Scientist: The binder covers a largely hydrophobic stretch of strands on an archaeal IrrE N-terminal-like domain-containing protein, along with neighbouring loops and helices.

The target sequence is: MKRRLTIINRSKFKTKDIEEIILGLLAGQEAPSFYLICEDVFSCKGIALTNLDKPTIIIFIQDLGQFAKTFVHELTHIQQQAKGYQNEDEAKQKEREIVID

The starting minibinder, 78 residues long, is: LNLYIYFNDDDPKSQRKQIKKLMKYFERKREEVKEEIKEAKEDGDDDELEESEELYKIRTINLKELKKILDILNELLQ

Co-folded model of the target and the binder:
């Protein structure tokens, strides 16, 4: 059964590939409640919107490896906001912990 | 701040330019979503309508928050 997940894919990448990466990155964790909007590559890597009832991550996908790193970066901002703080260095450190092949 | 952008660089002038491009991009994308809403209503596609209406709201908030960041950068670069 596919959960009512709010991935809105407006990129040329296959939604199935995006979902597989997200499931892998979130494996063993509580599923966060957020919107994920995937766009084709543009002028920045990603955006976290934290002022919504349901936070939103927007990612401009260049390739799926970069997508995974940017997703973790923006997810960190969402998690930090829920705890009442923000730290850009922490978000960058979290994405560096993602193994790239 | 209610919006965090992962920029390609640390240069404030480049970041301001990126934000201006993002605002133009999302203005266009919001107009596209407006047409999607119209089409979903005509087709009676309730799932598409729900998704498109939510995306329209998200695009609107995104633009408002981008404007706030643009104002901050304009102050810093004065």
């Amino acid at each position: 059964m596919k959960r009512r997940l709010t991935i809105i894919n407006r990129s040329k990448f296959k939604t199935k590939d995006i979902e597989e990466i997200i499931l892998g990155l979130l494996a063993g964790q509580e599923a966060p409640s957020f919107y994920l909007i995937c766009e084709d590559v543009f002028s920045c890597k990603g955006i976290a919107l934290t002022n919504l009832d349901k936070p939103t991550i927007i990612i401009f996908i260049q390739d799926l490896g970069q997508f995974a790193k940017t997703f973790v970066h923006e997810l960190t901002h969402i998690q930090q906001q829920a705890k009442g703080y923000q730290n850009e260095d922490e978000a960058k450190q979290k994405e560096r912990e993602i193994v790239i092949d | 701040l209610n919006l965090y952008i992962y920029f390609n660089d640390d240069d404030p002038k480049s970041q301001r330019k990126q934000i201006k491009k993002l605002m133009k991009y999302f203005e266009r994308k919001r107009e596209e979503v407006k047409e999607e809403i119209k089409e979903a209503k005509e087709d009676g596609d309730d799932d598409e309508l729900e998704e498109s209406e939510e995306l329209y709201k998200i695009r609107t908030i995104n633009l408002k928050e981008l404007k706030k960041i643009l104002d901050i950068l304009n102050e810093l670069l004065q």

How do they fit together?

Colleague: The binder's strand pairs with the target strand around G46 and A48, while its two helices lie across target side chains such as I37, I47, L49 and F60. Every structure and outcome here is computed rather than measured.

Scientist: The first trial combines L1->Q, at the binder's tip, with Q18->E, in its first helix. What happens?

Colleague: The modelled interface improves, and this becomes the working design. Binder position 1 only grazes target T50 and Q81 either way. Where Q18 simply rested against target S43, E18 also hydrogen-bonds to it, touches target C44 and bonds to that residue's backbone. A carboxylate is a good hydrogen-bond acceptor and may suit this loop, though the trial doesn't separate the two mutations.

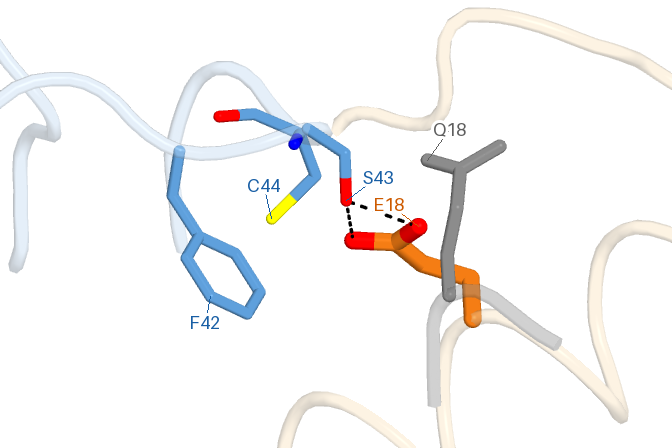
Q18->E beside target F42, S43 and C44, with the old side chain gray, the new one orange and target residues blue. In every panel, a dashed line is a polar contact in that particular model; the description keeps to bonds found in a majority of the models.

Scientist: What about E18->M at that same position?

Colleague: It is predicted to be severely damaging, so E18 stays. Methionine still lies against target S43 and C44, but the glutamate's hydrogen bonds disappear, as does one from binder K21 to S43. Nonpolar contact alone seems a poor substitute here.

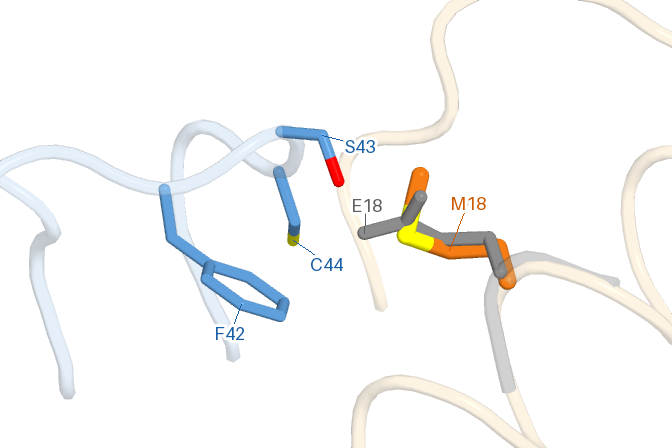
E18->M with target F42, S43 and C44.

Scientist: And E54->A, in the binder's second helix?

Colleague: That mutation is predicted to be advantageous and joins the working design. Alanine gives up the hydrogen bond to target Y35 but stays against it, and binder Q1 gains a backbone hydrogen bond to target T50. Perhaps the old bond was worth little, and a small, helix-favoring residue covers the tyrosine without the cost of stripping water from a charge.

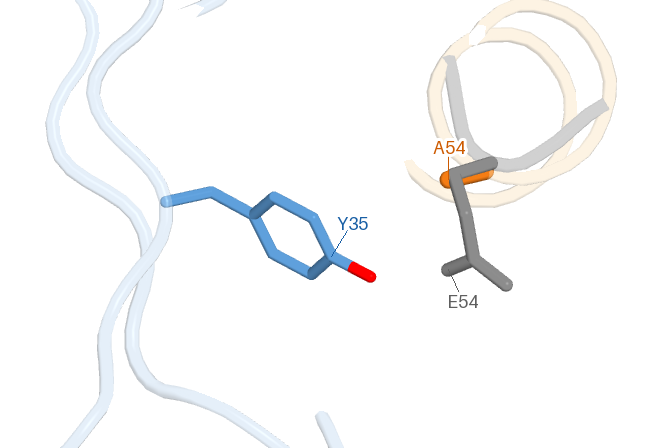
E54->A next to target Y35.

Scientist: How does I5->N fare in the binder's strand?

Colleague: The modelled interface deteriorates sharply, and I5 is retained. The isoleucine sat against target C44; with asparagine, the binder cannot be placed reliably, so there are no new contacts to read. Swapping a hydrophobic, strand-favoring residue for a polar one may unsettle the strand that pairs with the target.

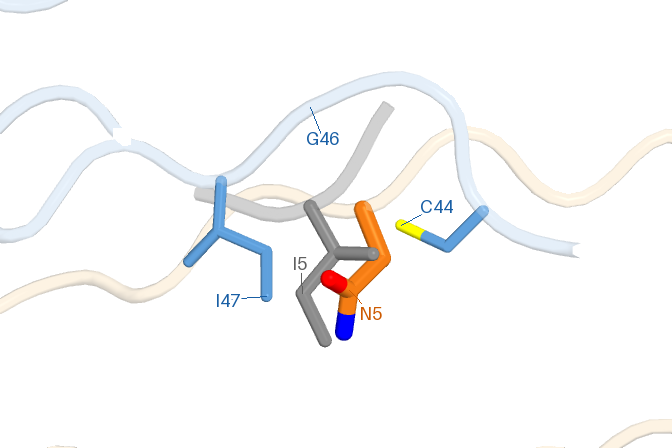
I5->N with target C44, G46 and I47.

Scientist: Suppose Y6->H in the strand comes with R59->Y in the second helix.

Colleague: The pair is predicted to be damaging and is dropped. H6 remains against target K45 and G46, but loses the tyrosine's contact with target H73, its hydrogen bond to target E95 and its backbone pairing with K45. At binder position 59, a salt bridge to target E39 becomes a hydrogen bond, and binder E51 loses its salt bridge to target R10. Either mutation could be responsible.

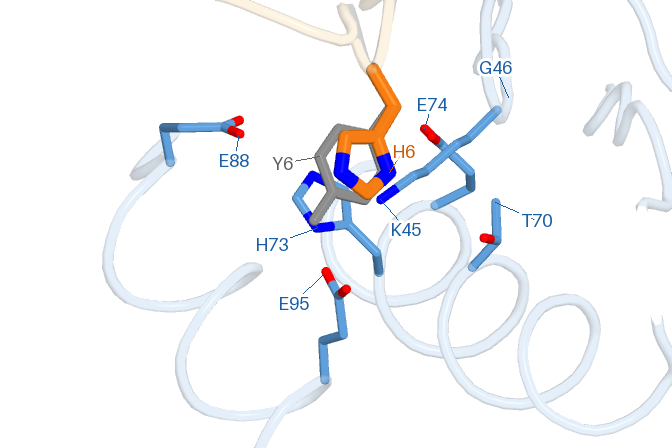
Y6->H among target residues including K45, G46, H73 and E95.

Scientist: What comes of one mutation in each helix, F26->A and E65->M?

Colleague: A large deterioration of the modelled interface, so neither is kept. Binder F26 covered a hydrophobic patch of target I47, I58 and F60, while E65 lay against target L49 and hydrogen-bonded to target N51. The variant has no dependable docking arrangement. Alanine probably leaves the patch underfilled, and methionine lacks the carboxylate, but their shares are unknown.

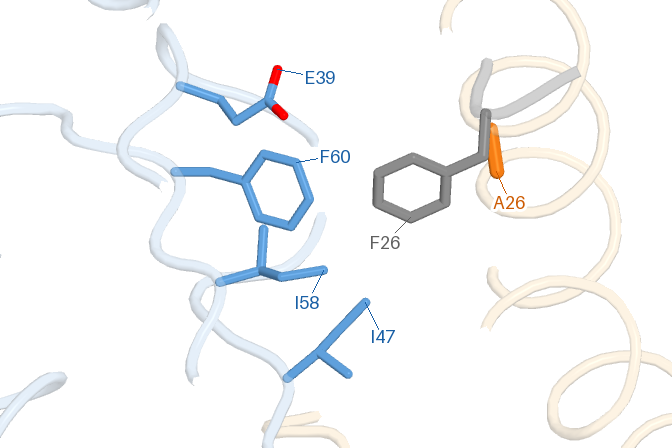
F26->A facing target E39, I47, I58 and F60.

Scientist: How about L3->F in the strand with L55->Y in the second helix?

Colleague: Together they are predicted to be highly damaging, and both leucines stay. F3 meets target I47 and L49 as leucine did. Y55 keeps target I8 and I37, reaches R10 and hydrogen-bonds to E39. However, binder L22 loses target I47, and binder E51 loses its salt bridge to R10. The larger rings may gain their contacts by displacing useful neighbours.

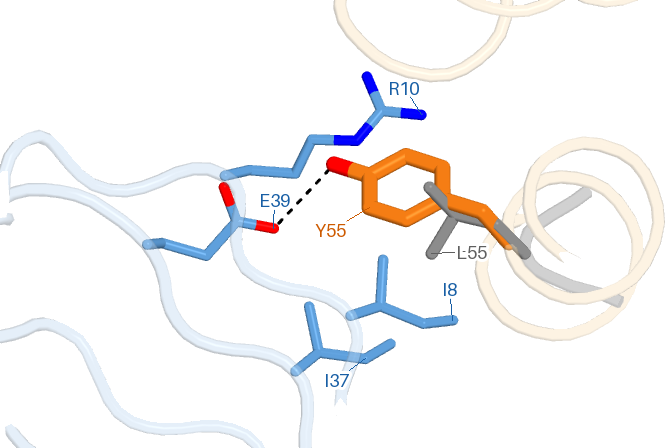
L55->Y with target I8, R10, I37 and E39.

Scientist: What does I19->V do in the first helix?

Colleague: It is predicted to be tolerated, with no real gain, so the working design keeps I19. Neither side chain touches the target consistently, which may be why trimming it matters little. Binder Q1 loses its bond to target T50, and binder Y4 its packing against target A48, without evident cost.

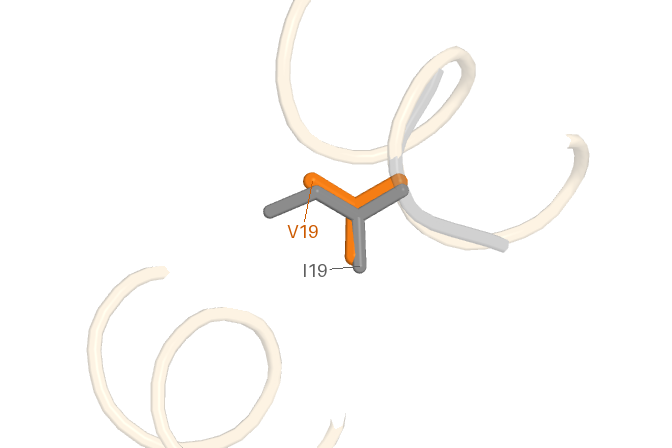
I19->V, with no target residue near enough to draw.

Scientist: Next is E18->K with E65->Q, again one in each helix.

Colleague: The modelled interface deteriorates greatly, and both glutamates remain. In the current working design, E18 makes a backbone hydrogen bond to target S43, whereas K18 merely rests there. Q65 loses the bond to target N51 and only brushes target L49. Binder N8 also loses its bond to the S43 backbone. Both mutations remove a negative charge, and either loss might matter.

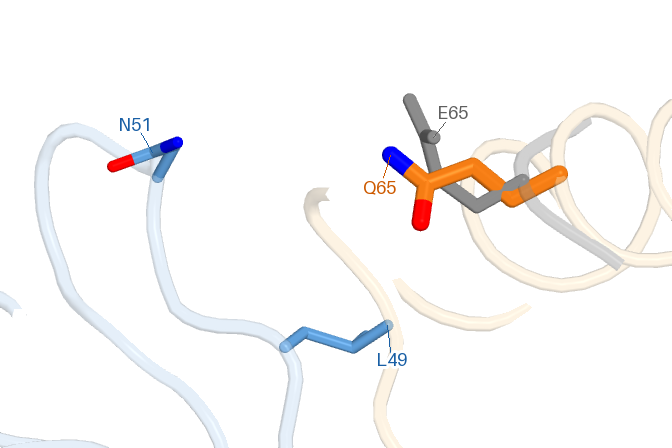
E65->Q beside target L49 and N51.

Scientist: And Y6->H by itself?

Colleague: That is predicted to be damaging too, so it needs no help from R59->Y to do harm, and Y6 stays. Histidine preserves backbone pairing with target G46 but again loses target H73 and E95. Its shorter side chain apparently cannot span the gap from the paired strands to those target helices.

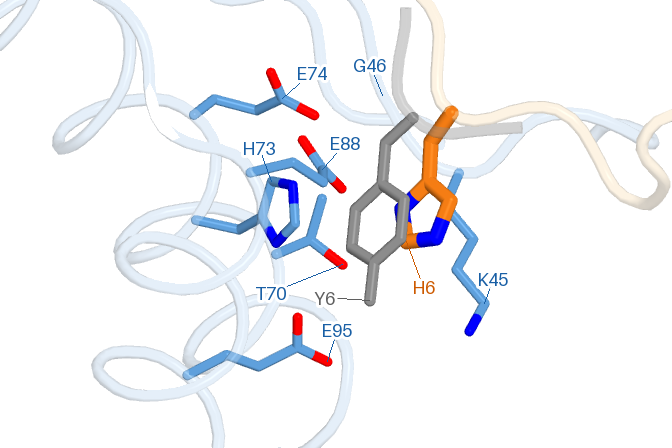
Y6->H with nearby target residues, including G46, H73 and E95.

Scientist: Another trial combines N2->D and N8->S, flanking the strand, with L55->V and E65->L in the second helix. How does it go?

Colleague: The set is predicted to be very damaging and is discarded. The original residues supplied hydrogen bonds from binder N2 to target T50, binder N8 to target S43 and binder E65 to target N51, while L55 covered target I8 and I37. No trustworthy placement emerges for the variant, so the contacts cannot single out a cause.

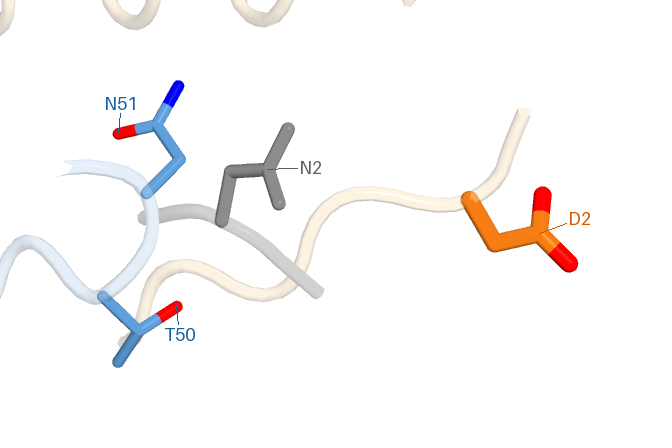
N2->D near target T50 and N51, with the variant laid onto the earlier design's pose.

Scientist: What happens with E65->H alone?

Colleague: The modelled interface deteriorates steeply, leaving E65 in place. Histidine loses the hydrogen bond and packing with target N51 and scarcely reaches target L49. This isolates binder position 65 as sensitive. Since glutamine also missed N51, glutamate's combination of reach and charge may be what fits.

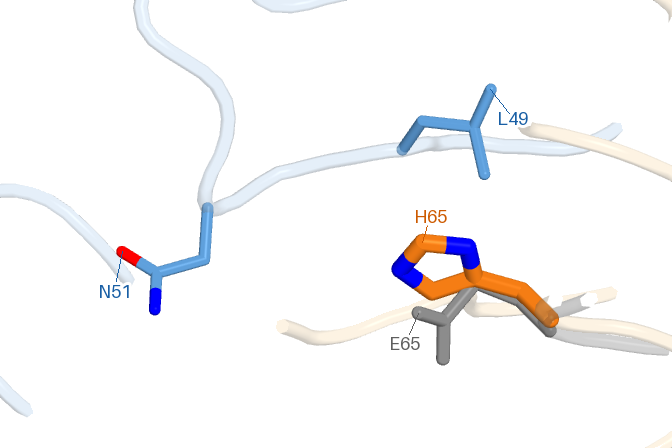
E65->H with target L49 and N51.

Scientist: What of Y6->K in the strand, together with N62->T in the second helix?

Colleague: They are predicted to be tolerated, leaving things about level, and aren't carried forward. K6 loses the tyrosine's backbone pairing but reaches target H73 and forms a salt bridge with target E95. T62 makes lighter contact with target L49 than asparagine did, and binder E48 gains a salt bridge to target R10. The contrast with histidine suggests that reaching H73 and E95 matters more than having a ring.

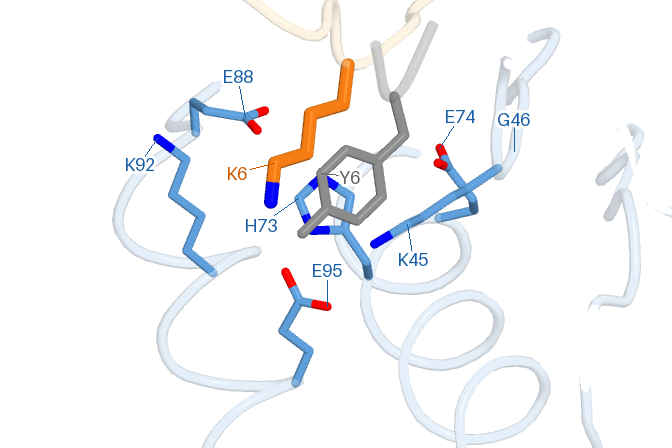
Y6->K among target residues including K45, H73, K92 and E95.

Scientist: Back in the first helix, what does E18->F do?

Colleague: It is predicted to be strongly damaging, and the working design keeps E18. The glutamate had its backbone hydrogen bond to target S43, but with phenylalanine the binder's position becomes too uncertain to assign contacts. Taken with methionine and lysine, this suggests a preference for an acidic side chain beside that loop over a hydrophobic or positive one.

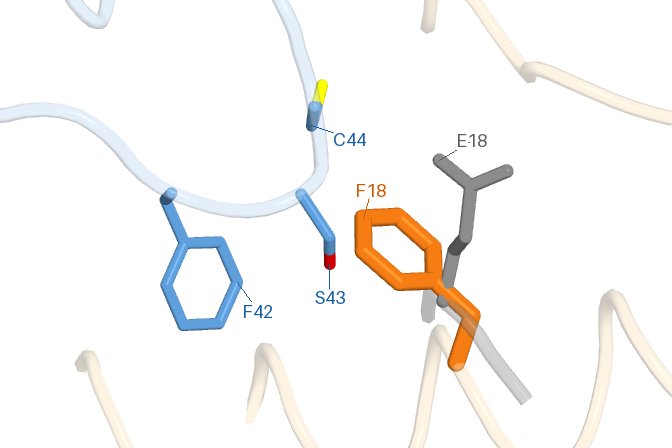
E18->F beside target F42, S43 and C44.

Scientist: Now take L3->V in the strand, K21->L in the first helix, and I61->S and N62->A in the second.

Colleague: The modelled interface improves, and all four enter the working design. S61 keeps isoleucine's contact with target L52 and adds a hydrogen bond to target N51. V3 retains target L49 but leaves I47, A62 only skims L49, and L21 loses the lysine's contact with target F42. Elsewhere, binder Y25 meets target V41 and binder I58 meets the target's own I58. Smaller side chains may let the helices settle differently, but no single mutation can take the credit.

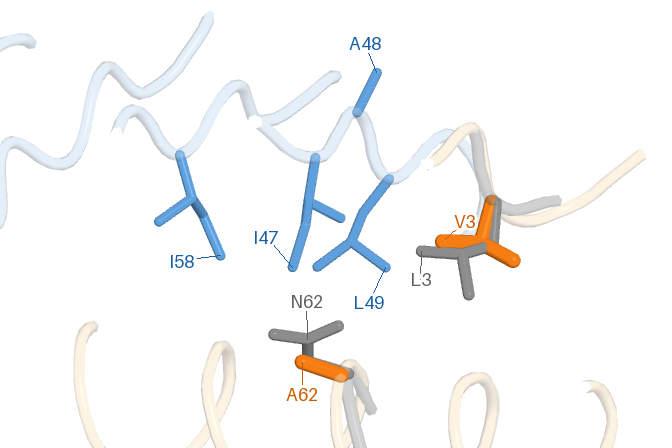
L3->V and N62->A with target I47, A48, L49 and I58.

Scientist: How do Q1->R at the tip and R59->Q in the second helix fare?

Colleague: The modelled interface is about as good as before, and neither is adopted. R1 preserves the backbone hydrogen bonds to target T50 and Q81 but loses target Q86. Q59 gives up the salt bridge to target E39, yet also removes a positive charge from beside target R10. Those effects may roughly cancel.

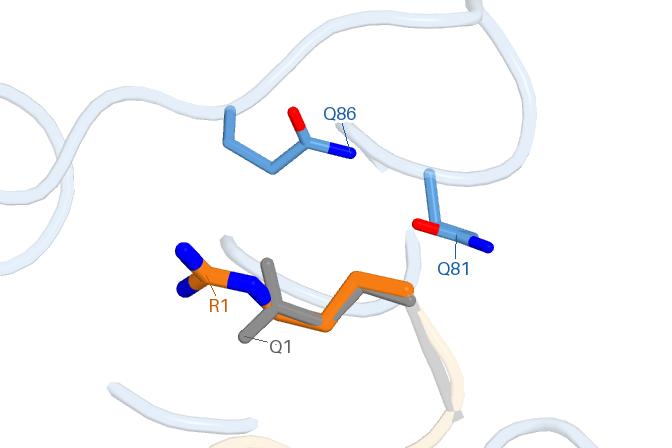
Q1->R near target Q81 and Q86.

Scientist: What about V3->F in the strand, with D47->L, E51->K and E65->R in the second helix?

Colleague: This combination is predicted to be severely damaging, so the working design stands. F3 adds target I47 to valine's contact with L49, and binder position 47 stays clear of the target. K51 trades the salt bridge with target R10 for a hydrogen bond to the backbone of target I7. R65 loses target L49 and the bond to N51, and binder Q1 loses its hydrogen bonds. The charge reversals are plausible causes, though neither is isolated.

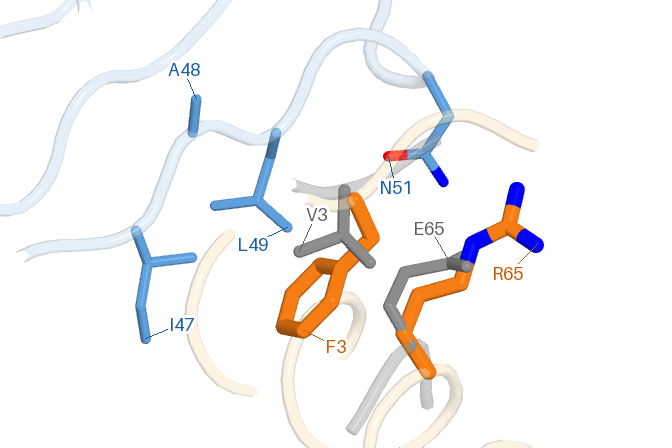
V3->F and E65->R with target I47, A48, L49 and N51.

Scientist: And V3->A on its own?

Colleague: Alanine is predicted to be tolerated but brings no advantage, so V3 remains. Valine's packing against target L49 fades to a light touch on A48 and L49. Meanwhile binder I5 picks up target I47 and binder L21 meets target F42, which may compensate.

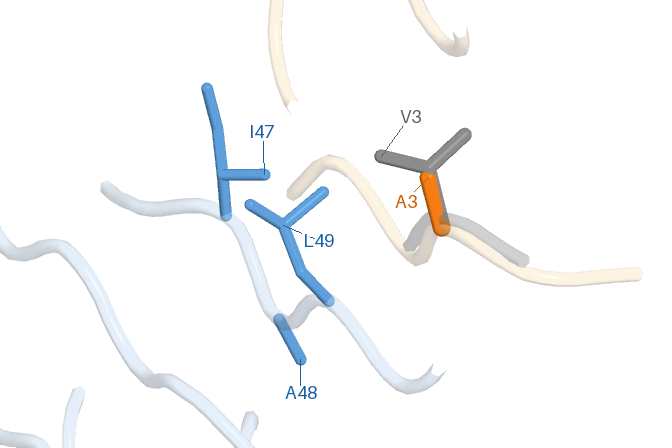
V3->A beside target I47, A48 and L49.

Scientist: Suppose Y6->F in the strand joins D47->N, L55->I and I58->V in the second helix.

Colleague: The modelled interface deteriorates badly, and none is kept. F6 still reaches target H73 and E95 and adds T70, but has no hydroxyl to bond with E95. I55 holds target I8 while losing R10 and I37, and binder V58 and A54 both lose target Y35. N47, like the aspartate, makes no lasting contact. These conservative mutations may add up by removing a polar anchor and thinning the helix's packing together.

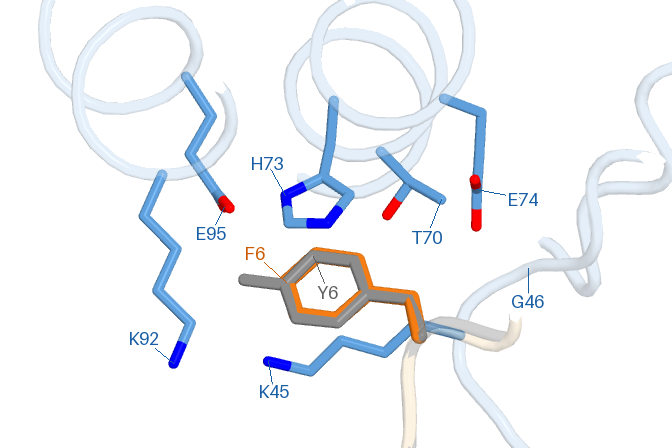
Y6->F among target residues including K45, G46, T70, H73 and E95.

Scientist: Which design comes out best overall?

Colleague: The one carrying L1->Q, L3->V, Q18->E, K21->L, E54->A, I61->S and N62->A. Its interface is confidently modelled and predicted to be far better than the starting one.

Its sequence is: QNVYIYFNDDDPKSQRKEIKLLMKYFERKREEVKEEIKEAKEDGDDDELEESEALYKIRTSALKELKKILDILNELLQ

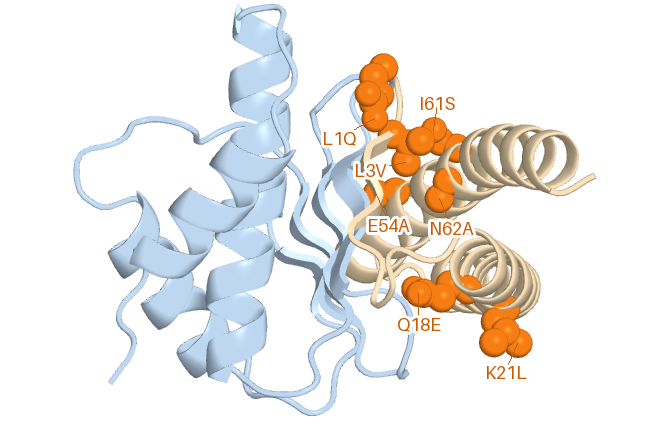
The whole final complex, with the target pale blue, the binder pale orange and side chains that differ from the start as orange spheres.

Scientist: So what does this target want from a binder?

Colleague: The predictions favor a strand paired along target K45 to T50, with hydrophobic I5 against target C44 and a long side chain at binder position 6 that can bond to target E95. From the helices, binder L22 and F26 cover target I47 and F60, while binder L55 and I58 cover target I37, and a small A54 suits target Y35. Around that core they favor glutamate at binder positions 18 and 65. E65 bonds to target N51, but E18 has no steady contact in the final model, so contacts explain its value only partly. Binder E51's salt bridge to target R10 also looks worth keeping.

Binder positions 3 and 19 accept trimming. The predictions argue against asparagine at 5, histidine at 6, and replacing either E18 or E65. With less certainty, because the mutations came in groups, they also discourage shrinking F26, putting a ring at position 3 or changing the shape of L55.